Designing a minibinder for the universal stress protein UspA

A tryptophan on a beta strand, with its broad, flat ring, is the landmark of this site on the universal stress protein UspA from Clostridium. The starting design is a 63-residue minibinder. Nothing here is measured: every structure and every effect on binding is a computed prediction.

Target sequence: MQQSIILVCITNQVDGEKLIKEGYCMADKGNLKLKILNIQNSKQSKNIKDTRLEYLFGVCKFLNVDMQVYWGNNFSDIVIDYINRNKIKQLLLGRIPKSEQDNFISKIQETFPSIQVFIQN

Starting binder sequence: HSEEEIREVEGRLYKTSSEEYLEVSASDIPAGFVDISYEILSIVKEEPDYTEYLVRLTFTIRN

This is the structural model for those sequences.
Amino acid sequence: MQQSIILVCITNQVDGEKLIKEGYCMADKGNLKLKILNIQNSKQSKNIKDTRLEYLFGVCKFLNVDMQVYWGNNFSDIVIDYINRNKIKQLLLGRIPKSEQDNFISKIQETFPSIQVFIQN
Amino acid sequence: HSEEEIREVEGRLYKTSSEEYLEVSASDIPAGFVDISYEILSIVKEEPDYTEYLVRLTFTIRN
């Protein structure tokens, strides 16, 4: 029987370590498959040493989970495409500025009416 | 001399009507990279709403 999937979306605006750990616990408790995306803006990441990404990889390695790293321009479009391609049922997000958060969540729920969206505590 | 190292790994590129993004596993990303580029190798899958490509990602590491 196919497990349901919880998707964790990480950007540089959120506490990625806390999100990974929260998603790990939710997946374990709910017997869910865990997918972790770290989404980088391709314009901002062109010329940086990003120790934050390296740190989060270490967290994932410690927990024995995989993280995919995406480079693109539009966070919403990337996440929507991923949800569609992978039939995601549950989405865990970090706290971001309220206006950005409300707009993104609305777009997701309009596109996928049955998806469950959770916001980091 | 440049003290740069090059690391190549395979990844994916997804193209939709509104976005283009690279995908690679964190385990394949070299520590300390300062630049990333890619070259499309082939088409893996074509769907009405997206195309998936196999790419060669090139990471530049500055020592």
């Amino acid at each position: 029987m196919q497990q349901s999937i919880i998707l964790v979306c990480i950007t540089n605006q959120v506490d990625g370590e806390k999100l990974i750990k929260e998603g790990y616990c939710m997946a374990d408790k709910g017997n869910l498959k865990l997918k972790i995306l770290n989404i980088q803006n391709s314009k901002q990441s062109k010329n940086i040493k990003d120790t934050r990404l390296e740190y989060l990889f270490g967290v994932c390695k410690f927990l024995n989970v995989d993280m995919q790293v995406y480079w693109g321009n539009n966070f919403s479009d990337i996440v929507i495409d991923y949800i569609n391609r992978n039939k995601i049922k549950q989405l865990l997000l970090g706290r971001i500025p309220k206006s950005e958060q409300d707009n993104f969540i609305s777009k997701i729920q309009e596109t996928f009416p049955s998806i469950q969206v959770f916001i980091q505590n | 001399h440049s003290e740069e190292e090059i690391r190549e790994v395979e990844g994916r590129l997804y193209k939709t009507s509104s976005e283009e993004y690279l995908e690679v596993s964190a385990s394949d990303i070299p520590a300390g990279f300062v630049d990333i580029s890619y070259e499309i190798l082939s088409i893996v899958k074509e769907e009405p709403d997206y195309t998936e490509y196999l790419v060669r990602l090139t990471f530049t590491i500055r020592n």

The binder's second strand pairs with the target strand that carries the tryptophan, W71. Binder L22, V24 and, in the following loop, A26 form backbone hydrogen bonds with target W71, V69 and M67. Around them, the target offers aromatic F57 and Y70, a loop containing K46 and N47, and a helix bearing D77, D81 and R85. Each candidate adds one mutation to the template, meaning the best design so far, and is compared with it. Only a mutation that improves on the template is carried forward.

What does S25Y do to predicted binding? Nothing. Binder S25, on the second strand, hydrogen-bonds through its backbone to target Q68. The tyrosine instead rests against target D66 and Q68, apparently an even trade.

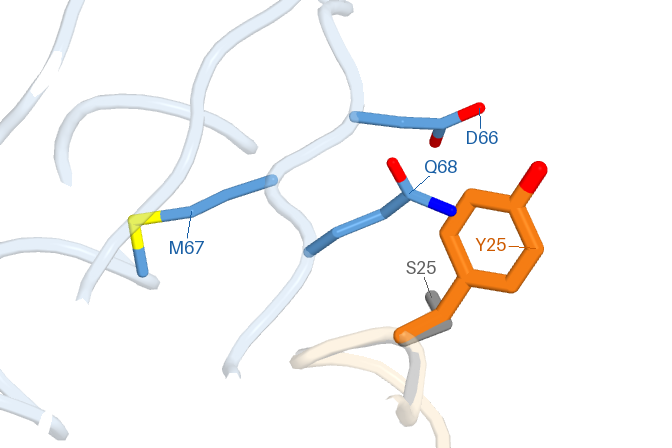
S25Y beside target D66, M67 and Q68, with the old side chain in gray, the new one in orange and target residues in blue. The close-ups each come from a single predicted structure, whose polar contacts are dashed; the discussion ignores those that don't recur across predictions.

Does V34G enhance predicted affinity, reduce it or leave it alone? It leaves it about the same. The valine, on the binder's third strand, touches target K49, while glycine makes backbone hydrogen bonds with target N47 and I48. These may make up for the missing side chain.

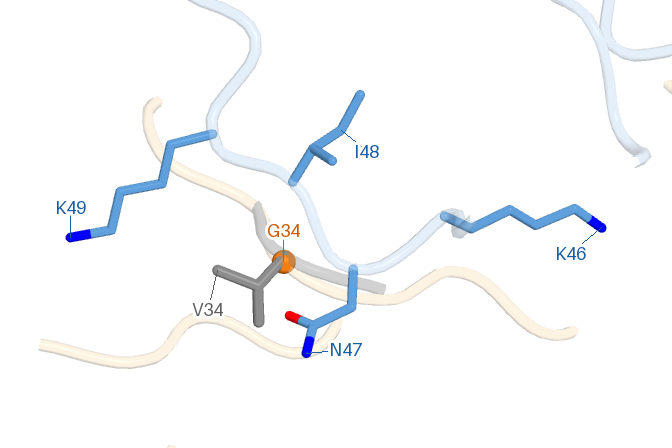
V34G with target K46, N47, I48 and K49.

Is L22I an upgrade over the template? No, it is predicted to be a sideways move. Leucine and isoleucine both lie against target W71 and keep the second strand's backbone bond to it. They are equal in size and similarly hydrophobic, which seems to be enough here.

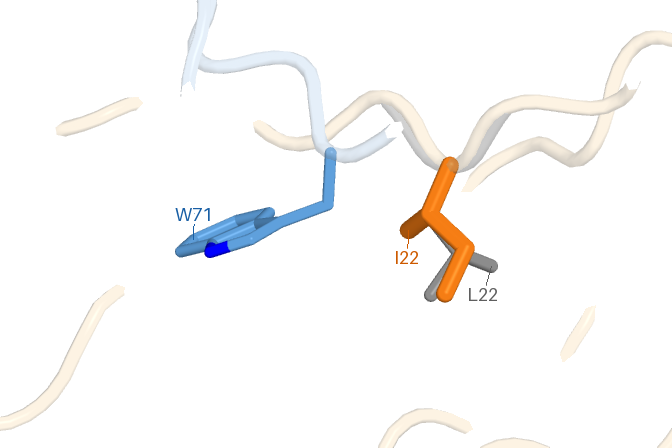
L22I next to target W71.

What is the effect of E19D on binding? Positive, in the prediction, and this candidate becomes the template. In the loop before the binder's second strand, glutamate bonds to the backbone of target N73 and N74 and also lies against target D77 and I78. The shorter aspartate keeps only the bond to N74. Elsewhere, binder I29 replaces S27 against target F57, binder V34 meets target N47, and binder T16 leaves target D81. Drawing a negative charge back from the acidic D77 may help, though the contacts alone do not settle the cause.

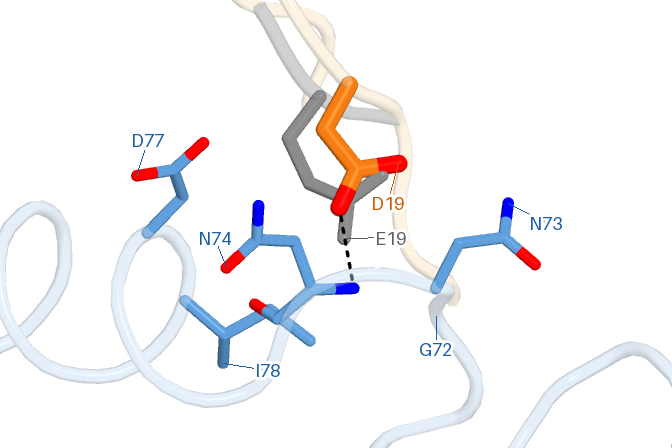
E19D with target N73, N74, D77 and I78.

Is L22F affinity-enhancing, affinity-reducing or neutral? It is predicted to be strongly affinity-reducing. Leucine sits against target W71 within the strand pairing, but with phenylalanine the binder cannot be placed reliably, so there are no new contacts to read. Since isoleucine is tolerated, the larger, rigid ring may simply not fit.

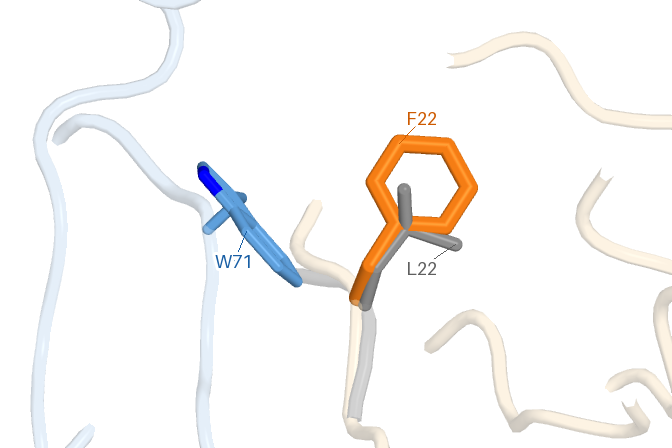
L22F next to target W71.

Does V24I improve on the template? No, it is a predicted downgrade. This second-strand position keeps its backbone bond to target V69 but loses contact with target W71. Binder S25, I29 and F33 also lose their links to target Q68, F57 and L53, respectively, while binder S27 returns to F57. The extra methyl group seems to unsettle a close fit.

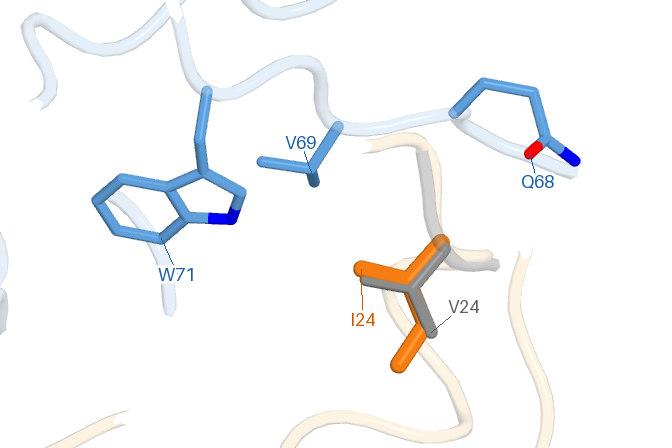
V24I with target Q68, V69 and W71.

How does N63G affect binding? The computed effect is negative. Neither asparagine nor glycine at the binder's C terminus makes lasting contact with the target. Binder I29, F33 and V34 come away from target F57, L53 and N47, but the contacts do not explain how this mutation would cause that.

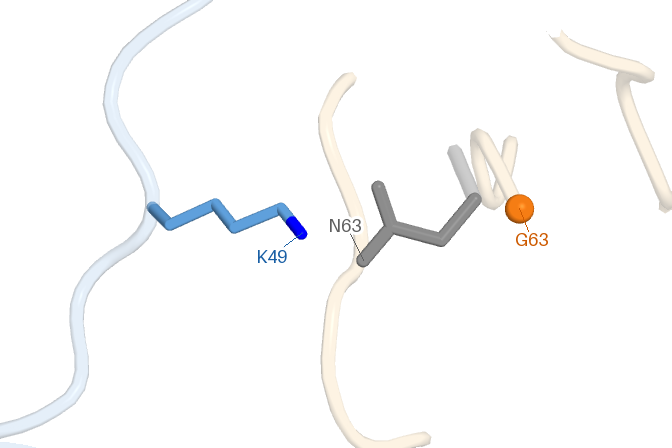
N63G with target K49.

Which way does V34I move affinity, if at all? Down, according to the prediction. In this template, valine touches target N47 and shares a backbone hydrogen bond with it. Isoleucine only grazes target K46, and neighboring binder F33 loses target L53 and W71. With glycine tolerated earlier, a close backbone approach may matter more here than hydrophobic bulk.

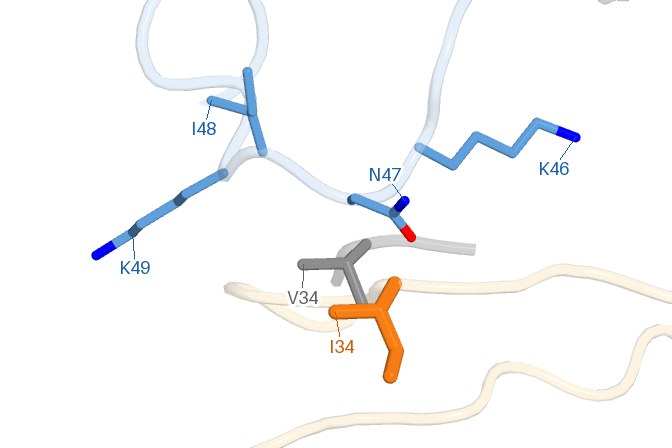
V34I with target K46, N47, I48 and K49.

Is F33L a step up for binding? No, it is modelled as a step down. From the loop before the binder's third strand, phenylalanine reaches target L53 and W71. Leucine settles against target I48 instead, and binder S25 loses its backbone bond to target Q68. Being hydrophobic is apparently not enough to replace the ring.

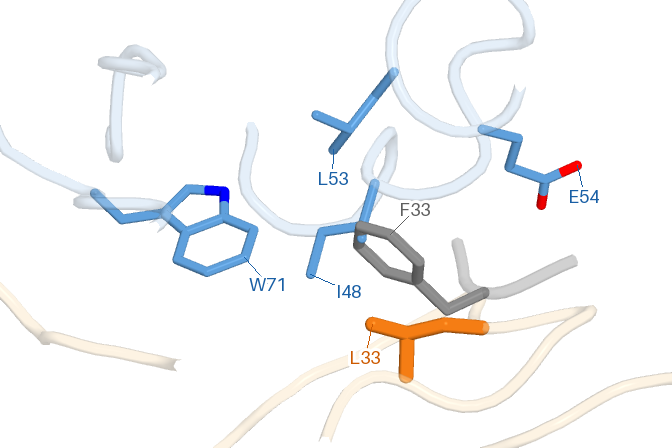
F33L among target I48, L53, E54 and W71.

What is the predicted effect of F33Y? Negative. Tyrosine keeps the ring but exchanges phenylalanine's packing against target L53 and W71 for a hydrogen bond to W71. Binder S27 also replaces I29 at target F57. The added hydroxyl may be a poor match for a largely nonpolar spot.

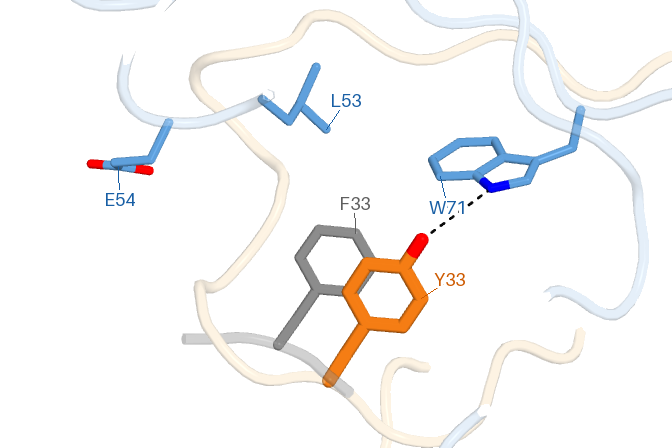
F33Y with target L53, E54 and W71.

How should I36F be classed for affinity? As enhancing, in the prediction, so it joins E19D in the template. Isoleucine on the binder's third strand touches target W71. Phenylalanine keeps that contact, lies against target K46 and bonds to it through the backbone. Binder F33 moves from target L53 to K46 and N47 and gains a backbone bond with target I48, while binder G32 loses its bond to target E54. The larger ring seems to bridge the tryptophan and the target's loop.

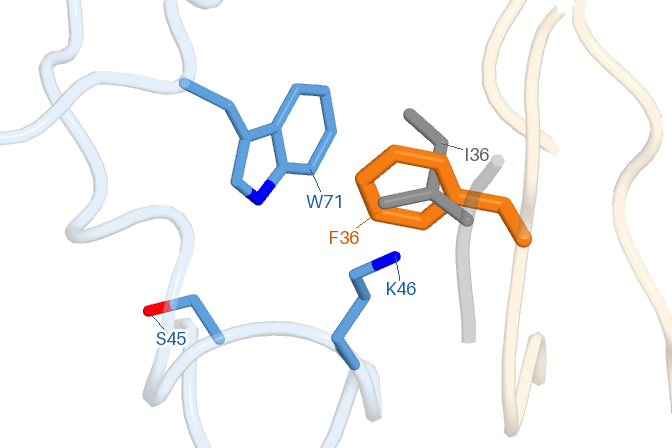
I36F with target S45, K46 and W71.

Is A26S an upgrade? No, predicted binding stays about level. Serine preserves alanine's contacts with target F57 and M67, including the backbone pairing. It adds a hydrogen bond to the M67 backbone, and binder S25 gains one to target D66. Polar groups must shed water to make such bonds, which may cancel the benefit.

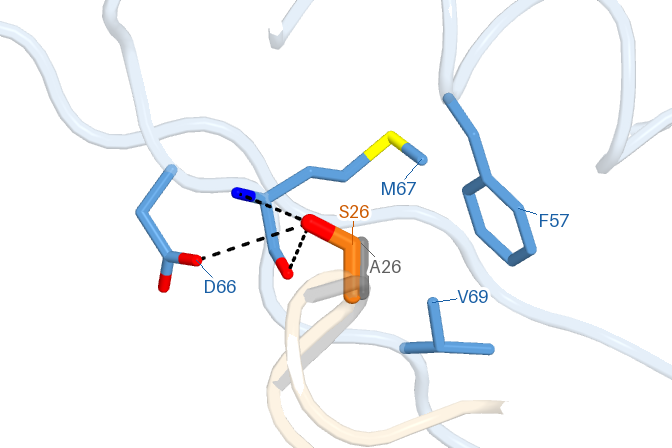
A26S with target F57, D66, M67 and V69.

What is the effect of I29L on binding? Neutral, as computed. In the binder's loop, isoleucine touches target F57, V69 and W71, whereas leucine keeps only W71. Binder D35 also loses its backbone bond with target K46. Gains elsewhere may compensate: binder S27 covers F57, and binder Y21 and G32 bond to target R85 and E54.

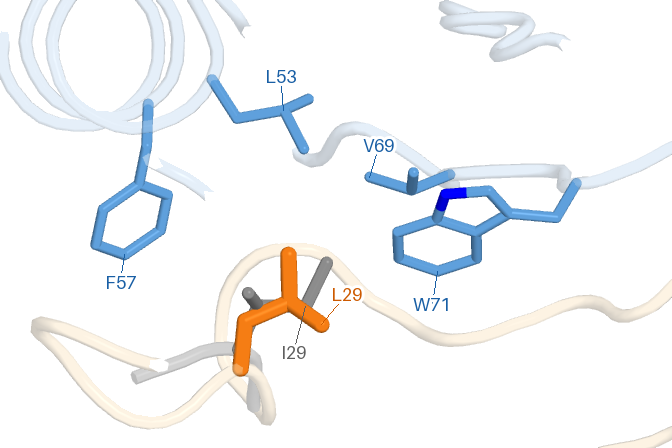
I29L among target L53, F57, V69 and W71.

Does A26L raise affinity, lower it or leave it unchanged? It lowers predicted affinity sharply. Leucine keeps alanine's contacts with target F57 and M67, reaches target C60 and adds a backbone bond to target D66. However, binder F33 gives up its contacts with target K46 and N47 and its bond to I48, returning to target L53. Since the small serine is tolerated, bulk here may lever another part of the binder out of place.

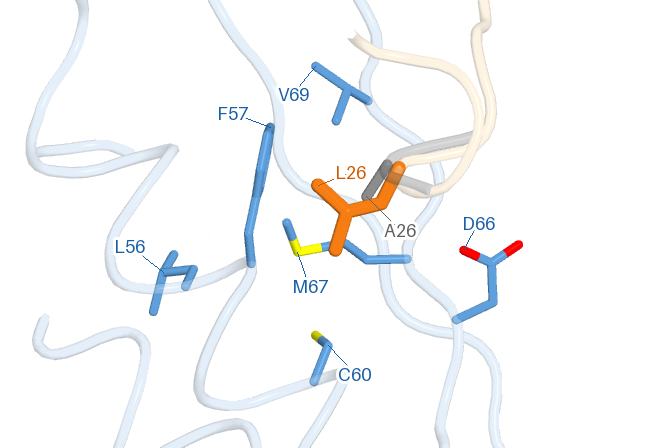
A26L with target F57, C60, D66 and M67.

Is F33H better than the template? No, it is expected to bind less well. Phenylalanine now lies against target K46, N47, I48 and W71, with a backbone bond to I48. Histidine merely brushes the target between I48 and E54, and binder D35 and F36 lose their backbone bonds to target K46. The smaller, more polar ring probably anchors this stretch less firmly.

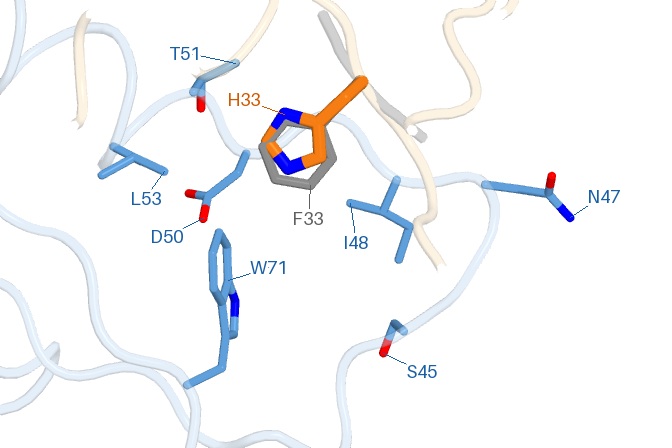
F33H with target N47, I48, D50, L53 and W71.

What effect does D19Y have on binding? A negative one, in the prediction. In this template, the aspartate sits close to the like charge of target D77. Tyrosine removes that repulsion, rests against target D77 and D81 and hydrogen-bonds to D81, all of which looks favorable. The local contacts do not explain the result, though binder Y14 and V34 do lose touch with target R85 and N47.

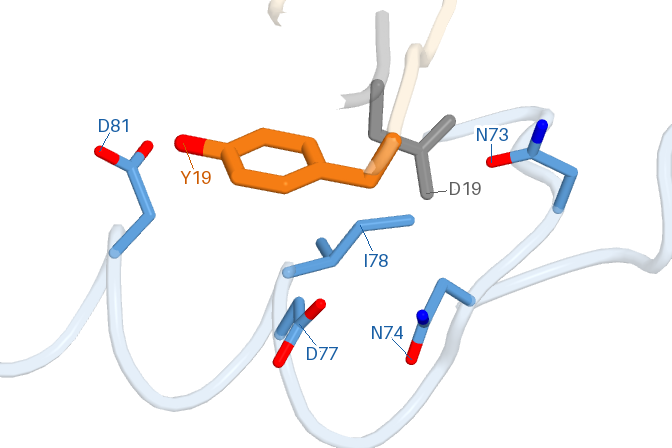
D19Y with target N73, N74, D77 and D81.

Is Y21V affinity-enhancing, affinity-reducing or neutral? It is predicted to be affinity-enhancing, and it enters the template. Tyrosine on the binder's second strand touches target Y70, D77 and I78, and valine keeps Y70 and I78. Binder D19 is no longer close to target D77, and now meets target G72 and hydrogen-bonds to N73. Valine suits a beta strand, and its smaller size may let the nearby loop settle.

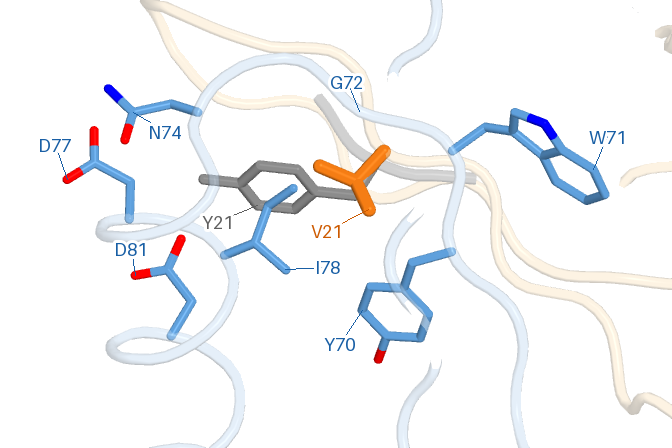
Y21V with target Y70, G72, D77 and I78.

Is F33Q an upgrade over the template? No, it is a large predicted downgrade. Phenylalanine holds target K46, N47 and I48, while glutamine finds no stable partner. The binder shifts on the target, its D35 loses the backbone bond with target K46, and its F36 leaves target W71. A flexible, polar side chain seems unable to support this region.

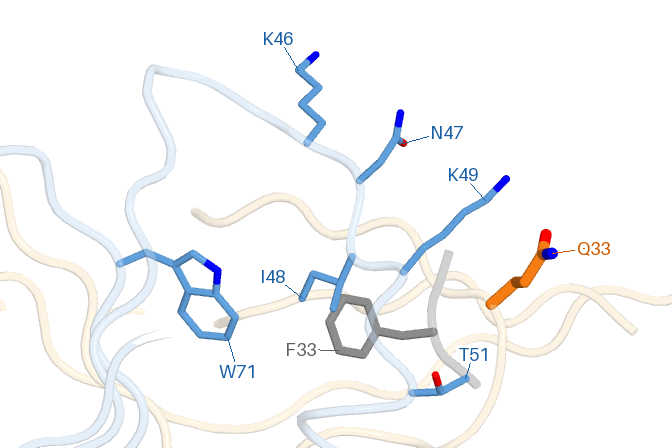
F33Q with target K46, N47, I48 and W71.

What is the computed effect of D49G? Neutral. Neither aspartate nor glycine at this binder loop position keeps up a contact with the target, so there is probably little to gain or lose.

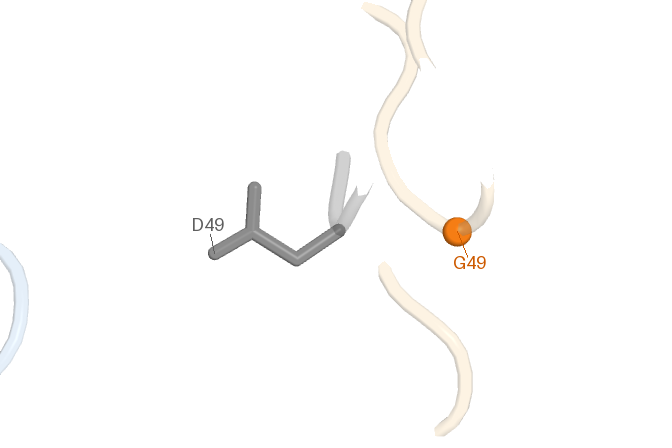
D49G, with the old binder laid onto the new pose and no target residue near enough to draw.

The best design overall is E19D+Y21V+I36F. It is predicted to bind far better than the starting design, and its interface is modelled with confidence.

Final binder sequence: HSEEEIREVEGRLYKTSSDEVLEVSASDIPAGFVDFSYEILSIVKEEPDYTEYLVRLTFTIRN

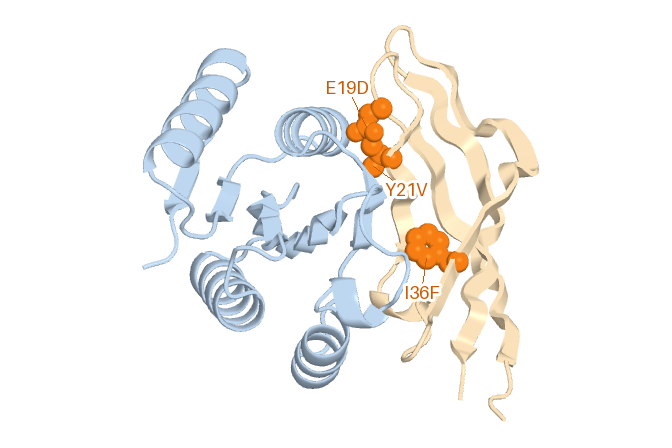
The whole final complex, with the target in pale blue, the binder in pale orange and the side chains of E19D+Y21V+I36F as orange spheres.

The predictions favor a binder that pairs its backbone with target M67, V69 and W71 and surrounds the tryptophan with hydrophobic side chains of well-matched size. On the binder, that means leucine or isoleucine at 22 and 29, valine at 24 and phenylalanine at 36. Position 26 calls for something small, alanine or serine, against target F57 and M67. Phenylalanine at binder 33 outperforms every replacement tried and, together with the backbone of binder D35 and F36, holds the target from K46 to I48. At the other end of the paired strands, the predictions prefer a compact valine at binder 21 against target Y70 and I78, and a short aspartate at binder 19 bonding to target N73 and N74.

They disfavor extra bulk at binder 22, 24, 26 and 34, tyrosine at 19, and a polar or nonaromatic substitute at 33. An added hydrogen bond or contact does not by itself promise better predicted binding, so judge each mutation by what happens across the whole interface.